Recognition of an archaeal RNA phosphodiesterase by a nanobody

The target was the RNA 2',3'-cyclic phosphodiesterase of Archaeoglobales. Its binding site comprised one face of a helix and the neighbouring strands and loops.

Target sequence: MRLFVAVDLSENVREEVYRLTRSFTPFNGVKTVEKENLHITLKFLGEVKESKLNKITEKLGEIDFEKFELSFRGIGFFPNISRMRVIWVGVKDDSKINILAEEVEKRLAELKFKRENRFKAHATIARIKRLNPSDKTRILNLLEGYEDREFGDMVVEKFVLKKSTLTPKGPIYEDVEVFELK

Starting nanobody (VHH): QVQLQESGGGLVQAGGSLRLSCAASERDSNFSAMGWFRQGPGKEREFAAAIRVYSGKTYYADSVKGRFTISRDNDKNTVYLQMNSLKPDDTAVYYCAARLFGSYGPVGSEDAYDYWGQGTQVTVSS

The predicted pose of the binder on its target:
């Protein structure tokens, strides 16, 4: 089963971010993320044997973390301008979510999951499959127009272990376990 | 690593003109905007002008609007500040700055910029 740990966007932030995704629907090589799938990934676990699931949920349940605020703002892409693959919305003051992501890394490292050394909090809003030069210029112009845009605030009250199932129409996400913050 | 190199500063009489330039060292920078900030004697550094790389939209502080013009060349590696009708109050160190995609904040805010030049002195005499 393909697993990842995430923070879901709140309903108000999802509405704001989803409206932004509509600007990218004219581009044939761009696949926008469905509103219900909008999230911040804390860690990808990859393909995991179902027999490991109880250990994973036990380790993640050991995390003791206070609720904190996030503000969604700014827009960017990965990995770079010559190889744009992912368009994303960023956060203001990522200090708390960076610590939470590190706690997730530490607990899963005890189960032999490989540590990732680079965490940048972001919500993916679109994936780029192919892009001609003229569409790339139009997208970069759109991104410039949204750099000052705020997409709302939320309180992070929980994180979730999610299962991803790939379908011809895109990934389907299911909540495996919810971990409440205090 | 991106480096920004300013040039064109100097001494000029009031009413005169100067043209500043700023060259970025790397081709594949992910800049969304470039701009100029200035710091006068005993003052905080303040915004002067900015240009967005892809739309070409320009922004000016009220104190320089109508007198300064920001532009960039066709290769997008160099930004210019044409300063006309200079006043003694324009005396400052002028810093070039560049902003990456993914940065947040108004284009006039220092905090919105990721790379800074060393600055070039502009002195306007009475």

Residues are numbered sequentially along each chain, without an antibody scheme. On the target, Phe77, Ile81, Leu140 and Leu143 formed a hydrophobic patch beside the acidic Glu144, Glu147, Asp148 and Glu150. All structures and binding effects described here were computed by a predictive model, and none was measured. Each round mutated the current lead, initially the starting nanobody, and was judged against it.

1. The binder's tyrosine 54 (CDR2) and phenylalanine 101 (CDR3) were both mutated to lysine. Between them, the rings had covered the target's hydrophobic patch and Glu144. The variant was expected to be a much weaker binder and was dropped. No reliable pose emerged, probably because charged side chains suited this nonpolar surface poorly.

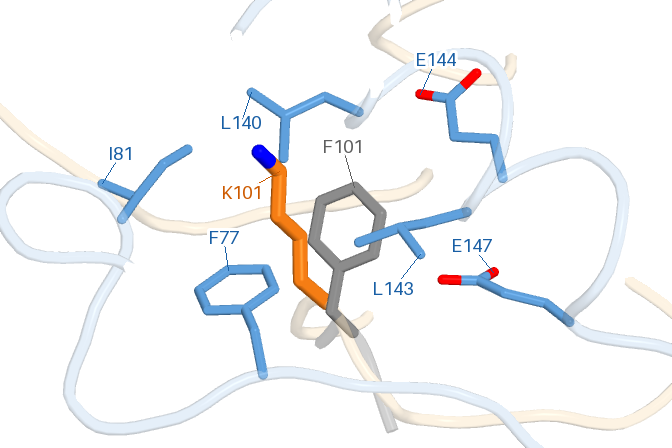
Phenylalanine 101 to lysine, overlaid on the earlier pose near target Phe77, Leu140 and Leu143, with the old side chain gray, the new orange and the target blue. Dashes in these pictures mark polar contacts in a single prediction; the text follows the consensus of the predictions, so the two can differ.

2. Binder serine 32 (CDR1) was changed to glycine, and glycine 102 (CDR3) to methionine. The serine had hydrogen-bonded to target Glu147, and the glycine backbone to that of target Ile75. The pair was predicted to be very damaging and was discarded. The model could not place the binder with confidence, perhaps owing to a lost hydroxyl or to crowding where the backbones met.

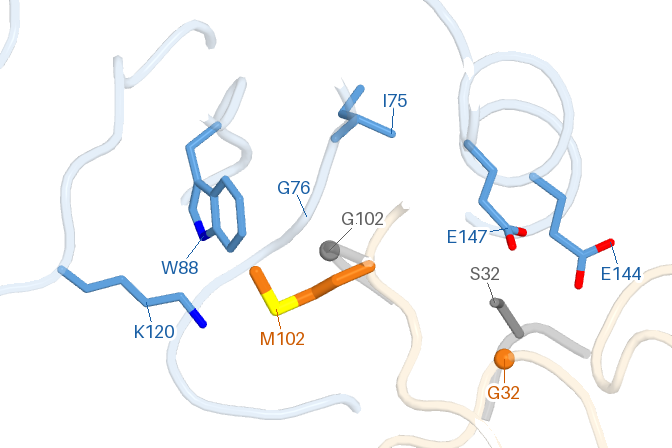
Glycine 102 to methionine and serine 32 to glycine, with target Ile75, Trp88 and Glu147.

3. Arginine 52 in CDR2 went to tyrosine, and alanine 112 in CDR3 to valine. The arginine had rested against target Glu144 and formed salt bridges with Glu147 and Asp148, while the alanine had no lasting contact. These mutations were expected to help, and the variant became the current lead. Tyr52 still lay against Glu144. Binder Arg99 lost its bridge to Asp148, but binder Gly105 gained a backbone bond with Glu147 and binder Tyr104 reached target Arg149. A better-seated CDR3 may have outweighed the lost charge pairs.

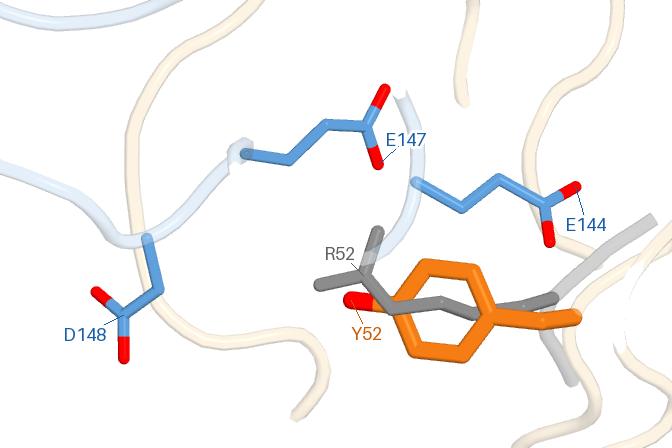
Arginine 52 to tyrosine, with target Glu144, Glu147 and Asp148.

4. In CDR1, serine 29 was mutated to threonine and serine 32 to glutamine. The former had grazed target Ile81, and the latter had bonded to target Glu147. By the model, the variant was far less likely to bind, and it was set aside. Thr29 still grazed Ile81, but Gln32 made only faint contacts. Although binder Tyr52 gained a bond to Glu147, binder Arg99 and Gly105 lost theirs, suggesting that the longer side chain disturbed this polar network.

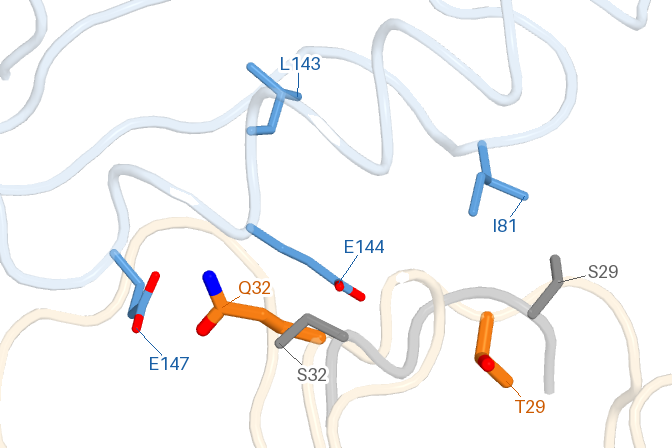
Serine 32 to glutamine and serine 29 to threonine, with target Ile81, Leu143, Glu144 and Glu147.

5. Binder valine 53 (CDR2) was changed to arginine, and tyrosine 104 (CDR3) to phenylalanine. The valine backbone had bonded to target Glu144. The tyrosine had lain across target Arg73, Gly74 and Asp148 through Glu150, hydrogen-bonding to the last. Expected to be a stronger binder, this design became the current lead. Arg53 kept the backbone bond and Phe104 kept the packing, so the hydroxyl appeared dispensable. Arginine may also have complemented the acidic surface, though neither mutation was tested alone.

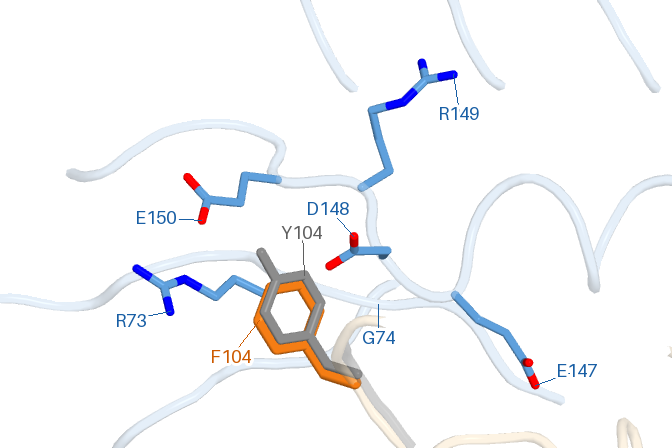
Tyrosine 104 to phenylalanine, with target Arg73, Gly74, Asp148, Arg149 and Glu150.

6. This round took binder asparagine 30 (CDR1) to lysine and tyrosine 52 to asparagine. Asn30 had touched target Ile81 and bonded to its backbone, while Tyr52 had leaned on target Glu144. The combination was expected to hurt greatly and was not kept. With no dependable pose, the cause was uncertain, but the small amide may have failed to replace the ring's packing.

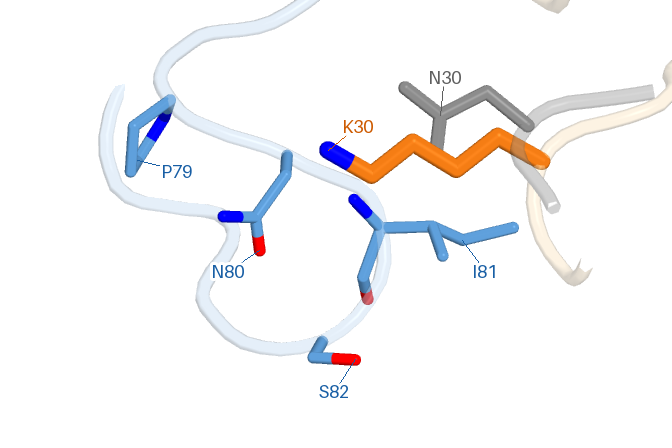
Asparagine 30 to lysine, overlaid on the earlier pose beside target Pro79 through Ser82.

7. Binder serine 32 was mutated to lysine and arginine 53 to tyrosine. They had bonded to target Glu147 and Glu144 respectively, the arginine through its backbone. The model rated the variant much less likely to bind, so the current lead stood. No clear binding arrangement was found. As with glutamine, position 32 may have lacked room for a long side chain, even one opposite in charge to Glu147.

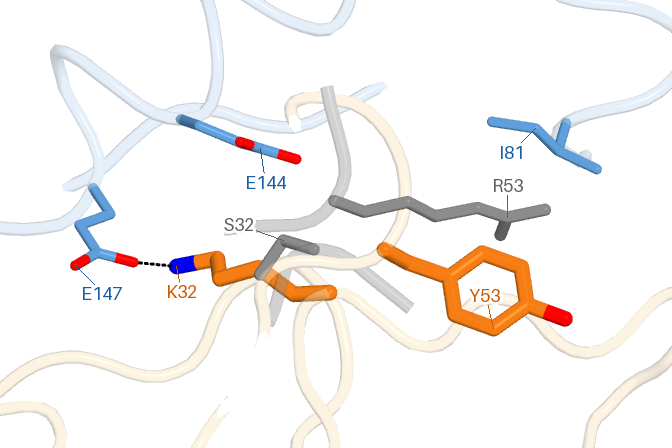
Serine 32 to lysine and arginine 53 to tyrosine, with target Ile81, Glu144 and Glu147.

8. Aspartate 28 in CDR1 went to glutamate, and arginine 99 in CDR3 to lysine. The aspartate had brushed target Ile81 and Ser82. The arginine had held target Glu147 by packing, a salt bridge and a bond to its backbone. The mutations were predicted to be damaging and were dropped. Glu28 made no stable contact, Lys99 kept only the salt bridge, and binder Gly105 and Pro106 lost their hold on target Glu147 and Asp148. Lysine apparently supplied the charge without the guanidinium group's wider hydrogen bonding.

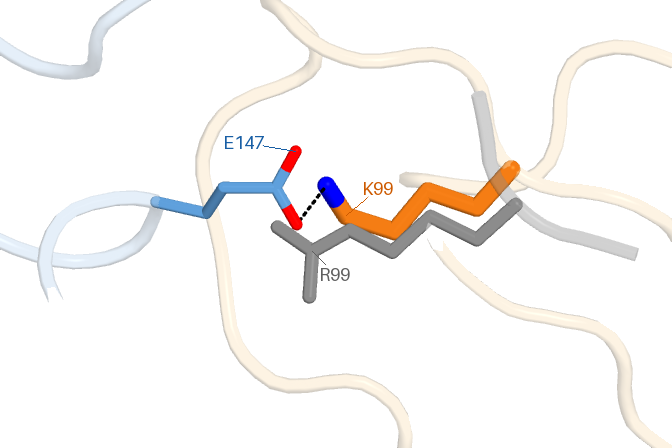
Arginine 99 to lysine, with target Glu147.

9. Binder asparagine 30 was changed to glycine and phenylalanine 104 to leucine. The asparagine had bonded to target Ile81, and the ring had spanned the target's Arg73 strand and Asp148 loop. The result was expected to be a far weaker binder and was rejected. Gly30 only skimmed Ile81. Leu104 touched target Arg73, Gly74 and Gly90 but left the loop, and binder Arg99 and Gly102 lost bonds to the target backbone. Spanning strand and loop plausibly required a broad, flat ring.

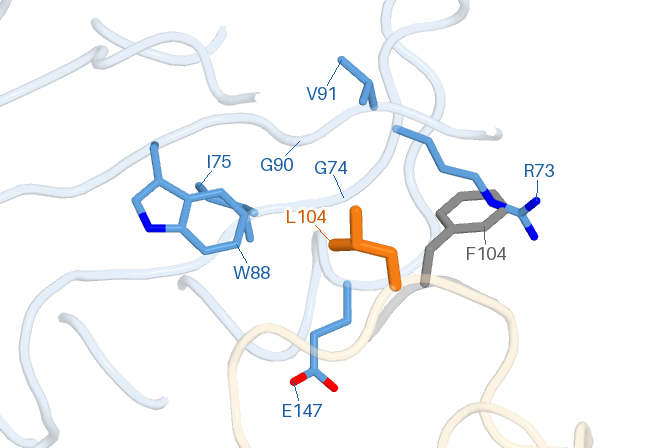
Phenylalanine 104 to leucine, with target Arg73, Gly74, Trp88 and Gly90.

10. The binder's arginine 53 was mutated to glycine and leucine 100 (CDR3) to lysine. The arginine backbone had bonded to target Glu144, while the leucine had scarcely reached target Glu147. Predicted to be highly damaging, the pair was abandoned. The pose was uncertain. Glycine could in principle have made the same bond, but it may have loosened CDR2.

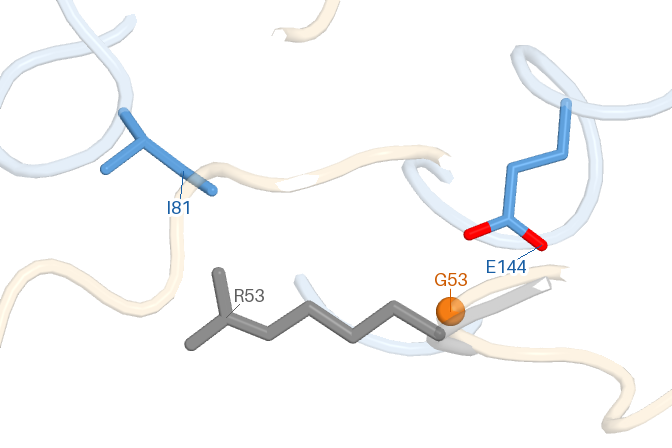
Arginine 53 to glycine, overlaid on the earlier pose near target Ile81 and Glu144.

11. Binder asparagine 30 went to threonine, and serine 103 (CDR3) to histidine. The first had bonded to target Ile81, and the second had lightly touched target Glu147. This variant was much less likely to bind, by the model, and the current lead remained. No trustworthy complex was available to explain why, although branching or added bulk could have distorted either loop.

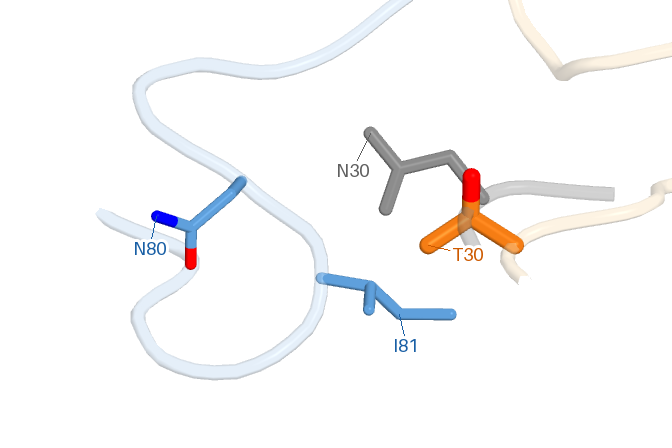
Asparagine 30 to threonine, with target Asn80 and Ile81.

12. Within CDR1, asparagine 30 was mutated to glycine and phenylalanine 31 to isoleucine. Only the asparagine had steadily engaged the target, at Ile81. The mutations were predicted to be advantageous and were carried forward. Gly30 merely brushed Ile81, and Ile31 made no lasting contact. Binder Tyr54 left Ile81 and gained a backbone bond to target Asn141. A reshaped CDR1 may have let CDR2 settle differently, and round 9 now pointed more towards Leu104 than Gly30.

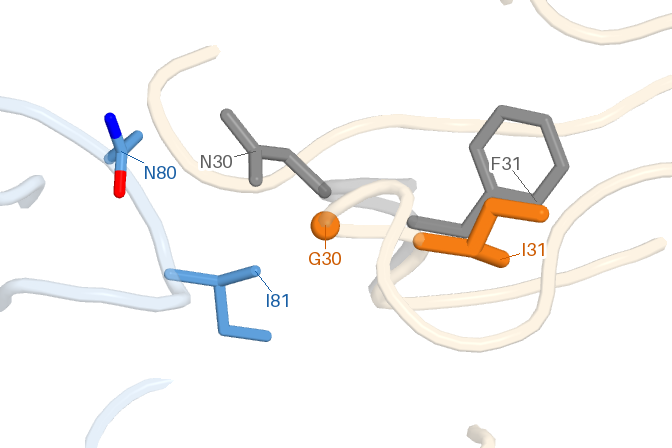
Asparagine 30 to glycine and phenylalanine 31 to isoleucine, with target Asn80 and Ile81.

13. Binder glycine 30 was changed to threonine and phenylalanine 101 to tryptophan. The glycine had grazed target Ile81, and the ring had nestled among target Phe77, Leu140, Leu143 and Glu144. The changes were expected to hurt severely and were discarded. No convincing pose remained. Tryptophan may have been too large, though Thr30 had also featured in the setback of round 11.

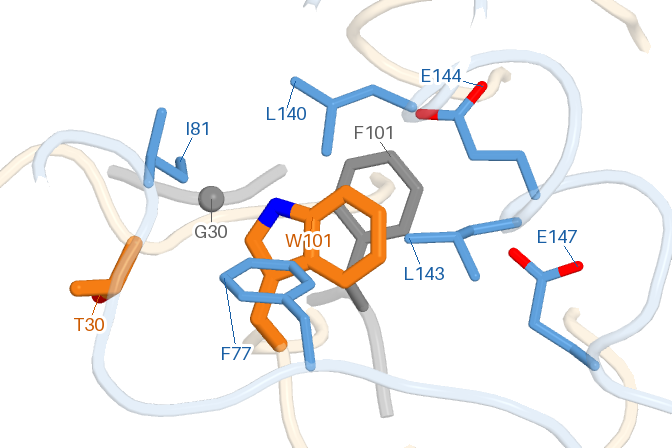
Phenylalanine 101 to tryptophan and glycine 30 to threonine, with target Phe77, Ile81, Leu140 and Leu143.

14. This round took binder tyrosine 54 to leucine and phenylalanine 101 to arginine. The tyrosine had lain along target Leu140, Asn141 and Glu144, and the phenylalanine on the hydrophobic patch. A much weaker binder was expected, and the current lead was retained. The model settled on no reliable complex. As in round 1, removing both rings and bringing charge to a nonpolar surface was the likely cause.

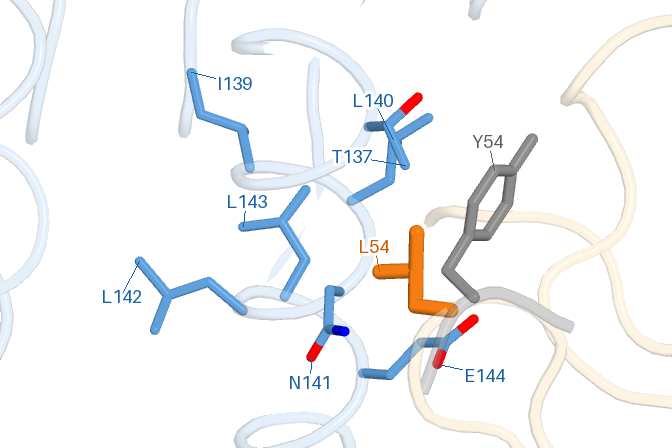
Tyrosine 54 to leucine, overlaid on the earlier pose near target Leu140, Asn141 and Glu144.

15. Binder tyrosine 54 was mutated to phenylalanine and glycine 105 to asparagine. The tyrosine backbone had bonded to target Asn141 and Glu144, and the glycine backbone to target Glu147. The pair was predicted to be strongly damaging and was not adopted. Phe54 kept target Leu140 and Glu144 but lost Asn141, and Asn105 lost the Glu147 bond. Binder Asp28 gained contacts with target Asn80 through Ser82, but binder Phe104 slipped off Asp148 and Glu150, and Arg99 lost its bond to the Glu147 backbone. A side chain at position 105 may have pried CDR3 away.

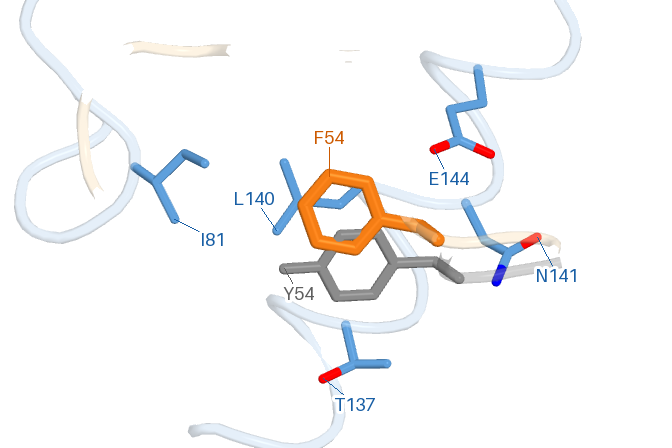
Tyrosine 54 to phenylalanine, with target Leu140, Asn141 and Glu144.

The best design came from round 12 and carried the new residues Gly30, Ile31, Tyr52, Arg53, Phe104 and Val112. Its interface was modelled with confidence, and it was expected to be a far stronger binder than the starting nanobody.

Final sequence: QVQLQESGGGLVQAGGSLRLSCAASERDSGISAMGWFRQGPGKEREFAAAIYRYSGKTYYADSVKGRFTISRDNDKNTVYLQMNSLKPDDTAVYYCAARLFGSFGPVGSEDVYDYWGQGTQVTVSS

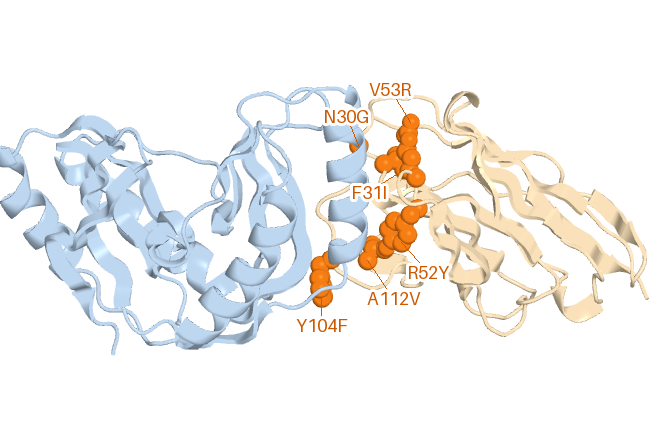
The final complex, with the target pale blue, the binder pale orange and side chains that differ from the start as orange spheres.

The predictions favored a binder with three aromatic anchors: Tyr54 along the helix, Phe101 on the hydrophobic patch and Phe104 between strand and loop. Around target Glu147, they favored a small Ser32, the guanidinium of Arg99 and the unhindered backbone of Gly105. Target Glu144 was held by the Tyr52 ring, the Ser55 hydroxyl and the backbone of binder residues 53 to 55. Since mutations came in pairs, individual preferences remained inferences. The changes to avoid appeared to be charge or extra bulk at binder position 101, loss of an anchoring ring, long side chains at 32, lysine at 99, threonine at 30, and replacement of the glycines at 102 and 105.